# Substitutions in a nanobody designed against a DUF1653 protein

The target is a bacterial DUF1653 domain-containing protein.

Target sequence: MTETEARALATHRHYKGGLYRVIGVARHSETEEAMIVYEHLWPHERGLWVRPAAMFNETLADGTPRFAPLDIPL

Starting nanobody, numbered sequentially along the chain: QVQLVESGGGLVQAGGSLRLSCVVSGSIPGPYIMGWYRQAPGKQRELVAAIRSNGYTYYVDSVKGRFTISKDNAKKTVYLQMNSLKPEDTADYFCNLLQVGVIPREVWGQGTQVTVSS

In silico complex, binder last:
Amino acid sequence: MTETEARALATHRHYKGGLYRVIGVARHSETEEAMIVYEHLWPHERGLWVRPAAMFNETLADGTPRFAPLDIPL
Amino acid sequence: QVQLVESGGGLVQAGGSLRLSCVVSGSIPGPYIMGWYRQAPGKQRELVAAIRSNGYTYYVDSVKGRFTISKDNAKKTVYLQMNSLKPEDTADYFCNLLQVGVIPREVWGQGTQVTVSS
Repeated sequence: MTETEARALATHRHYKGGLYRVIGVARHSETEEAMIVYEHLWPHERGLWVRPAAMFNETLADGTPRFAPLDIPL
Repeated sequence: QVQLVESGGGLVQAGGSLRLSCVVSGSIPGPYIMGWYRQAPGKQRELVAAIRSNGYTYYVDSVKGRFTISKDNAKKTVYLQMNSLKPEDTADYFCNLLQVGVIPREVWGQGTQVTVSS
């Protein structure tokens, strides 16, 4: 997937620059913890991932979101 | 609760035009990303065009200048105007909606067939 195509589909940018698409929320079957279901779009190979919502939504020590929401490409 | 219904597919001669519609039923709270995808027999489903709720649009190179994605918020409908159709455009066309924000959800339509004869 090209960066331009990924920017059209992405919902978030990771602080290291990668583009991601959050497609749902699931529950962990044992702990009931909310799990973010998301795709890695760019760079490198696409992949489907899951992460606890608390970790997905965390901010780094300097105040940077680990995954910054993208409402608009501009 | 959200459903997508595609329509407007059919048989058309090369050089012709078709307009696809994707009607969204139910509520779409917050930002969204909608797209048209296509799948030819034996091939992977591929993005054709995307539109974000803020109006930003994207087209793959093979359709730029021939296809136009647009939306009508009042009708909760996204369109794909397909002009200068080629036999290579023959595929099943699927509408996709990704609801963004606190309750992310991806929804697919069942598709509408487009056949372009030479």

All structures and binding outcomes described here are computed predictions, not experimental measurements.

## Round 1: R52K/N96Q/R105F

Binder R52, in CDR2, hydrogen-bonds to the backbone of target R7, A8 and A10. In CDR3, N96 hydrogen-bonds to target R21 and R105 grazes target I23. The variant is predicted to bind far worse than the starting design, which remains the parent. No reliable pose emerges. Lysine may be unable to bridge several backbone carbonyls as arginine does, although its effect is not isolated.

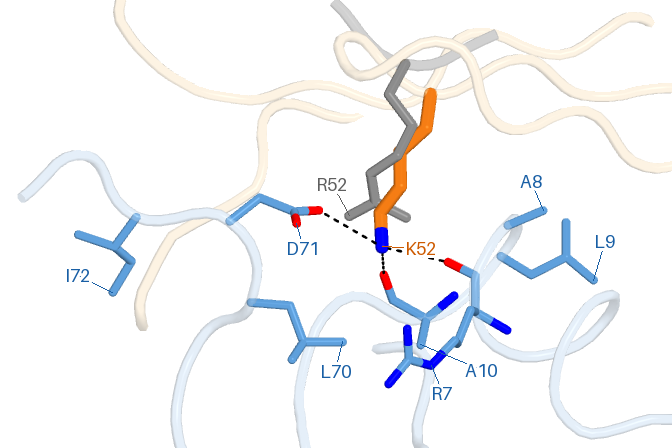
Binder R52K beside target R7, A8 and A10, with the old side chain gray, the new one orange and target residues blue. These views use one predicted model apiece and draw its polar contacts as dashes; only those that persist from model to model count as bonds in the text.

## Round 2: P31L/R52K/P104V

R52K now accompanies the replacement of two prolines: P31 in CDR1, which brushes target D71, and P104 in CDR3, which rests on target V22, G24 and V25. The result is a large predicted loss with no dependable pose. R52K is common to both rounds, but removing the prolines could also loosen the loops.

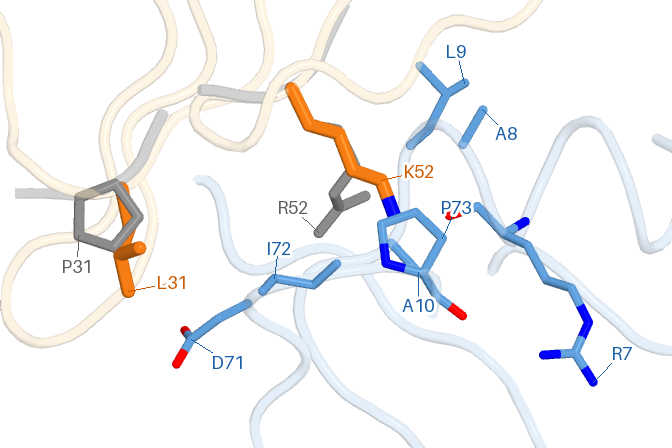
Binder R52K and P31L, overlaid on the parent's pose, near target R7, A8, A10 and D71.

## Round 3: V100T

Binder V100, in CDR3, lies against target T11. Predicted binding is essentially unchanged with threonine, and the parent is retained. T100 keeps the contact, probably because it closely matches valine in size and branching.

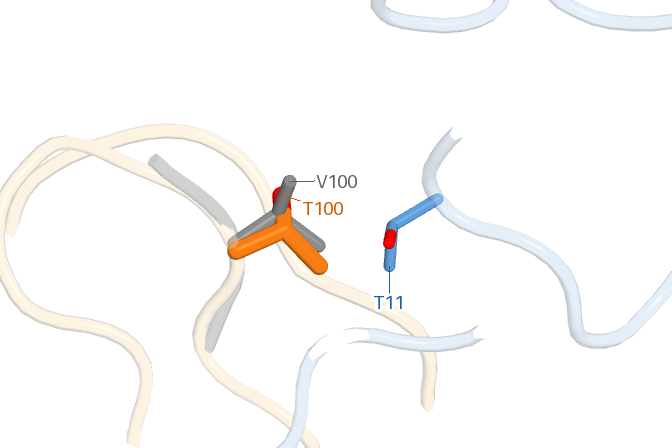
Binder V100T beside target T11.

## Round 4: L98R/P104S/R105D

Within CDR3, L98 sits against target R21 and I23, P104 covers target V22, G24 and V25, and R105 skims target I23. The variant is much less likely to bind, by the model, and cannot be placed with confidence. Charge repulsion between binder R98 and target R21 may contribute, as may the loss of nonpolar surface.

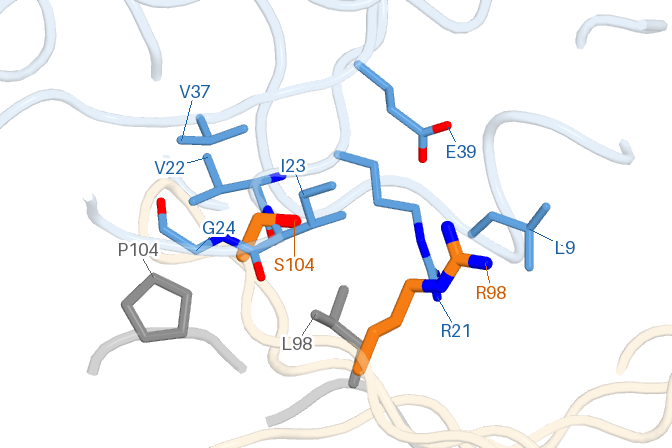
Binder L98R and P104S, overlaid on the parent's pose, near target R21, V22, I23 and G24.

## Round 5: I33N/Y56D

I33 in CDR1 contacts target L9, whereas Y56 in CDR2 has no consistent partner. The pair brings a large predicted loss and leaves the pose unresolved. Asparagine is plausibly a poor neighbor for leucine, though the new aspartate may share responsibility.

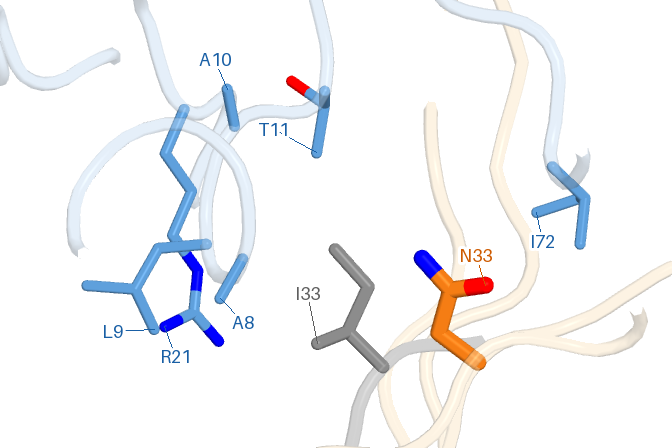
Binder I33N near target A8, L9, A10 and T11.

## Round 6: A50V/Y58N/V100T

In CDR2, A50 lightly touches target A8 and L9, and Y58 lies across T4, E5 and A8 of the target helix. Binder V100 meets target T11. The variant is predicted to bind much worse, with no trustworthy pose. Because V100T alone is neutral, suspicion falls on CDR2, where Y58N removes a broad aromatic surface.

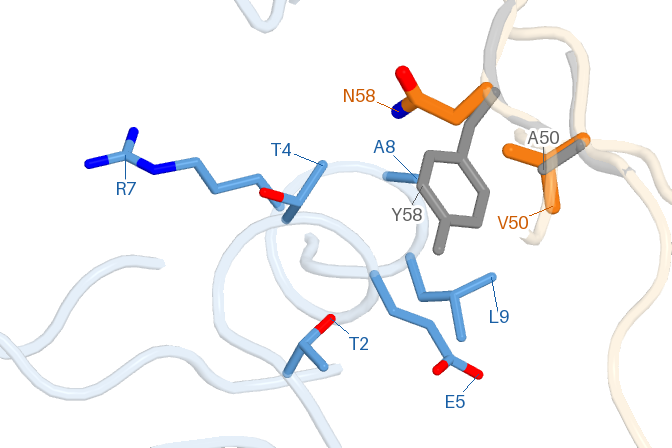
Binder Y58N and A50V, overlaid on the parent's pose, near target T4, E5, A8 and L9.

## Round 7: R52M/N96T

Binder R52 hydrogen-bonds to the target backbone at the end of the helix, and binder N96 to target R21. Replacing both gives a large predicted loss and an uncertain placement. Methionine's side chain cannot donate hydrogen bonds, a likely cost, but N96T may also matter.

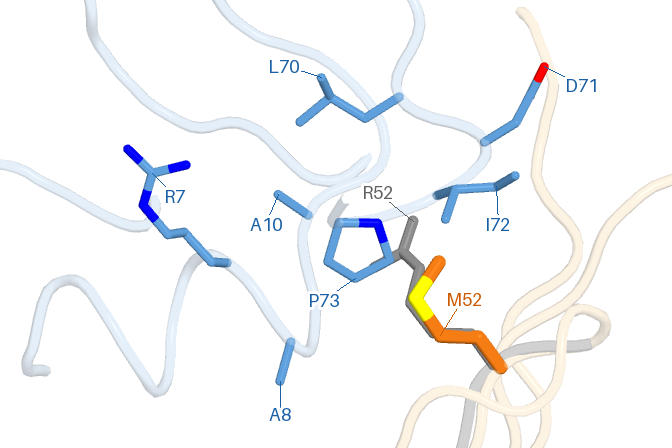
Binder R52M, overlaid on the parent's pose, near target R7, A8 and A10.

## Round 8: Y32F/A50V/Y58F

Y32 in CDR1 makes no lasting target contact. Binder A50 only just reaches target A8 and L9, while Y58 covers target T4, E5 and A8. The variant is predicted to bind better and becomes the parent. V50 now presses against A8 and L9, and F58 preserves the ring's contacts, although binder I33 loses its packing with L9. Valine may fill space beside the helix, and the hydroxyl at 58 appears dispensable. A50V is also present in round 6, which points toward Y58N as the liability there.

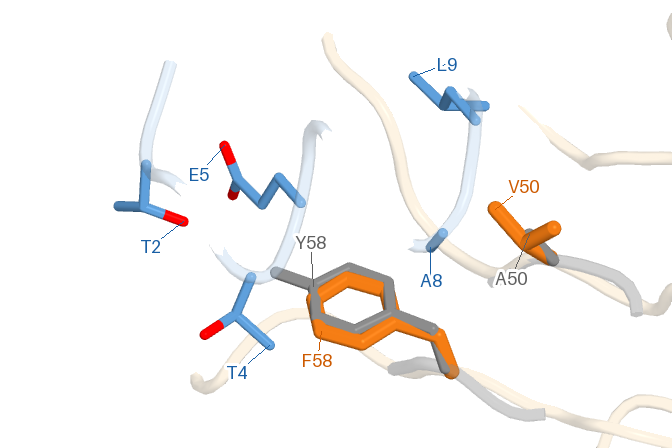
Binder Y58F and A50V beside target T4, E5, A8 and L9.

## Round 9: P104L

In the new parent, P104 lies along the target strand from V22 to V25. Leucine produces a large predicted loss. L104 retains only V22, and packing also disappears between binder V50, N54 and E106 and target L9, L74 and I23, respectively. Proline's compact ring probably both fits the strand and holds CDR3 in shape.

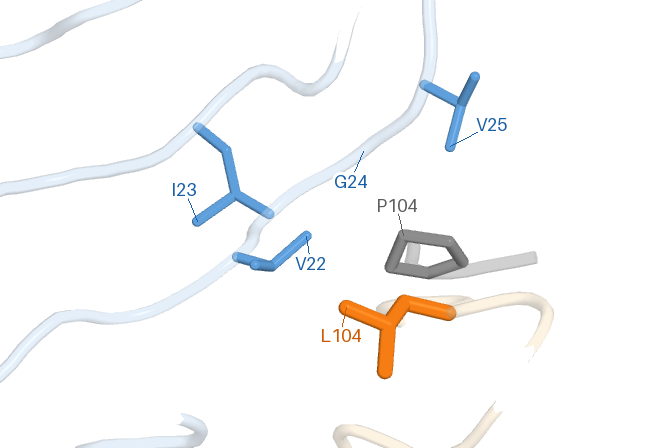
Binder P104L beside target V22, I23, G24 and V25.

## Round 10: P31K/V100T

Binder P31 has no persistent contact in this parent, and V100 rests against target T11. The pair yields a predicted gain and is carried forward. K31 grazes target D71, T100 touches T11 only lightly, and framework V60 gains contact with target E5. Since V100T is neutral in the starting design, attraction between K31 and D71 is a plausible contributor, though that contact is marginal.

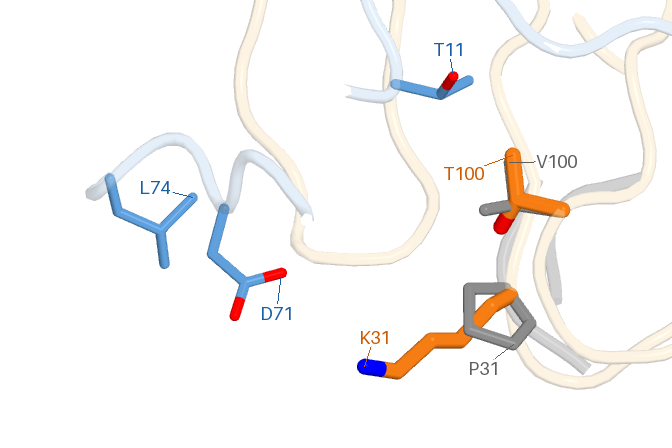
Binder V100T and P31K with target T11, D71 and L74.

## Round 11: N96D/L98M

Binder N96 hydrogen-bonds to target R21, and L98 nestles against target R21 and I23. By the model, the variant is far less likely to bind. D96 forms a salt bridge with R21, but M98 no longer reaches I23. Binder V50 also loses target L9, and binder R52 and N54 lose their packing and backbone hydrogen bond, respectively, with target I72. The new ion pair apparently cannot offset a poorer overall fit.

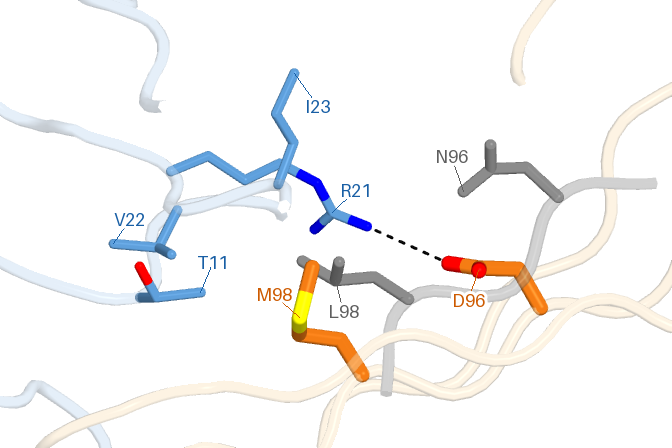
Binder L98M and N96D near target R21, V22 and I23.

## Round 12: G55W/Y56R

In CDR2, G55 brushes target L74, and Y56 now lies against target A8 and I72. The predicted loss is large. Neither new side chain engages the target consistently. Binder R52 gains a salt bridge to target D71, but the R52 and N54 contacts with target I72 vanish, as does that of binder V60 with target E5. Bulk at 55 or charge at 56 may unsettle the loop.

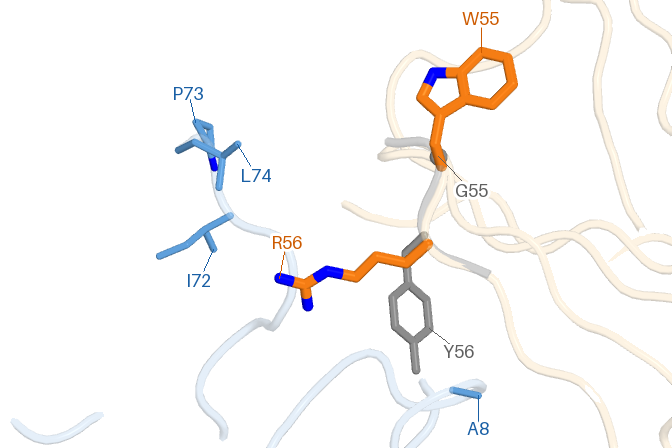
Binder Y56R and G55W near target A8, I72, P73 and L74.

## Round 13: I33S/G55F/Y56F

Binder I33 loosely borders target A8 to T11 and R21, G55 skims target L74, and Y56 contacts target A8 and I72. This combination is predicted to bind far worse. The pose shifts, leaving S33 and F55 without stable partners and F56 against target R7 and A8. Binder I103 and P104 pick up target V25 and T11, but CDR2 contacts with target L9 and I72 are lost, suggesting an unfavorable exchange.

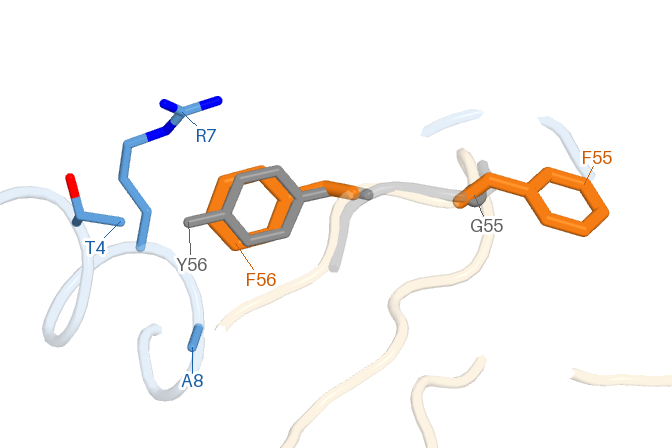
Binder Y56F and G55F near target T4, R7 and A8, with the parent overlaid on the new pose.

## Round 14: G55V/F58L

Binder G55 sits at the edge of target L74, and F58 spans target T4, E5 and A8. A large predicted loss follows, without a credible pose. Leucine may cover the helix less well than a flat ring, and valine may resist a backbone conformation that glycine allows.

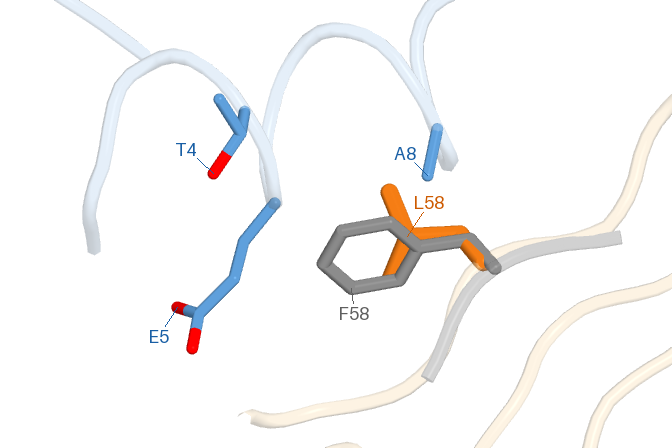
Binder F58L, overlaid on the parent's pose, beside target T4, E5 and A8.

## Round 15: V50L/Y56F

Binder V50 fits against target A8 and L9, and Y56 against target A8 and I72. The model makes the variant much less likely to bind. L50 keeps its partners, while F56 moves to target P73. Hydrogen bonds from binder R52 to target R7 and from binder N54 to target I72 disappear, and binder V60 leaves target E5. The larger leucine may displace CDR2, or the tyrosine hydroxyl may help position it.

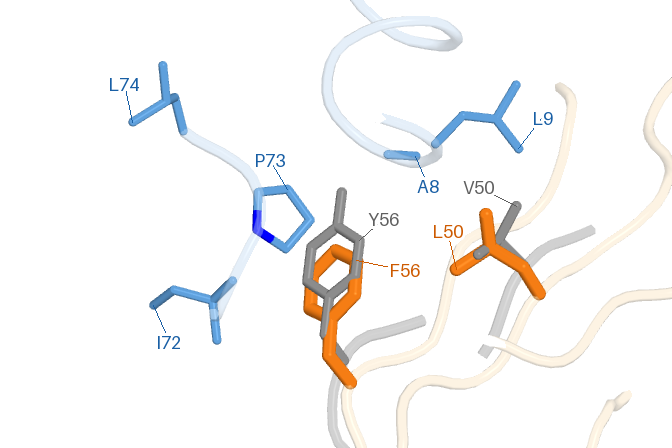
Binder Y56F and V50L near target A8, L9, I72 and P73.

## Round 16: I33L/R105Y

Both original residues make only glancing contacts, I33 with target A8 to T11 and R21, and R105 with target I23. The variant is predicted to bind much worse. Y105 stays peripheral, while L33 takes over target L9 from binder V50. Binder R52 and Y56 gain target P73, but R52 and N54 release target I72. Altered branching at 33 may nudge CDR2 out of place.

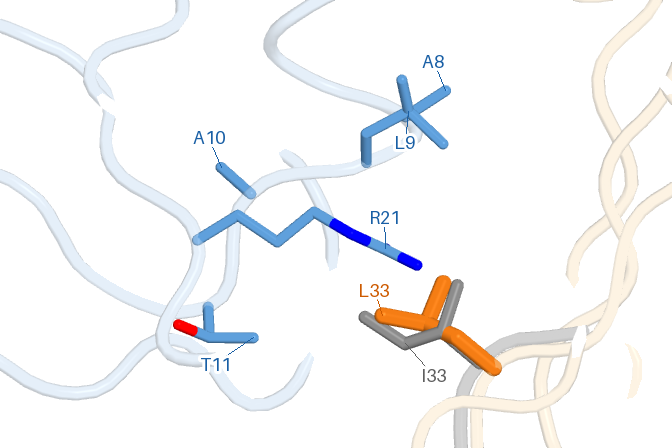
Binder I33L near target A8, L9, T11 and R21.

## Round 17: V102K

V102, in CDR3, has no regular contact with the target. Lysine gives a predicted gain and is kept. K102 likewise has no stable partner, so the contacts do not explain the result.

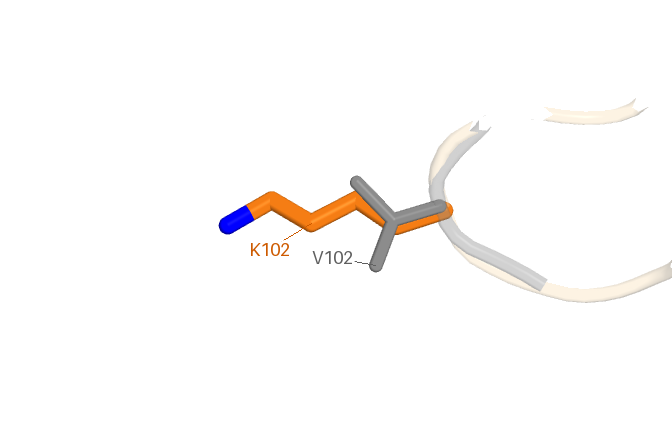
Binder V102K, with no target residue close enough to be drawn.

## Final design and interface preferences

The best design comes from round 17 and carries P31K/Y32F/A50V/Y58F/V100T/V102K. It is predicted to bind far better than the starting nanobody, with a confidently modelled interface.

Final sequence: QVQLVESGGGLVQAGGSLRLSCVVSGSIPGKFIMGWYRQAPGKQRELVAVIRSNGYTFYVDSVKGRFTISKDNAKKTVYLQMNSLKPEDTADYFCNLLQTGKIPREVWGQGTQVTVSS

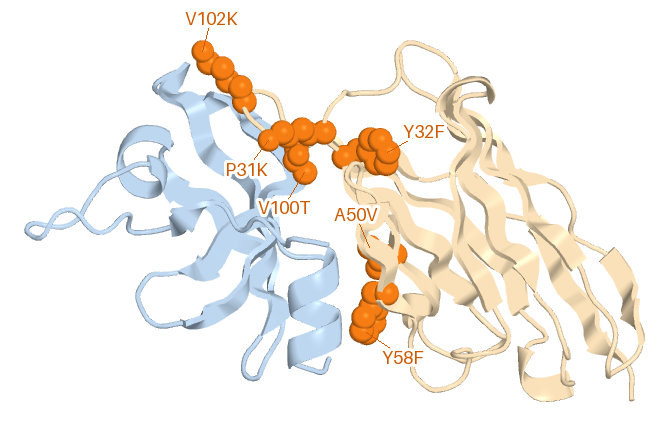
The final complex, with the target pale blue, the binder pale orange and side chains that differ from the start as orange spheres.

Against the target helix, the predictions favor closely fitting nonpolar side chains: binder L47, V50 and V60, with an aromatic ring at 58. They also favor arginine at 52 to hydrogen-bond the backbone of target R7, A8 and A10. Binder N54, G55 and Y56 complete a loop that meets target I72 and L74.

Along the target strand, the preferred arrangement has binder L98 against R21 and I23, and proline at 104 across V22 to V25. Binder N96 and E106 engage target R21 through a hydrogen bond and a salt bridge. E106 also pairs with the backbone of target I23, despite lying near the like-charged target E39. Lysines at peripheral binder positions 31 and 102 accompany predicted gains.

The predictions disfavor variants that replace R52, I33 or the N96 and L98 pair, enlarge G55, alter Y56 or remove the ring at 58. These warnings rest on combined substitutions, and only P104L isolates a loss. New salt bridges do not rescue predicted binding when the fit around target I72 is lost.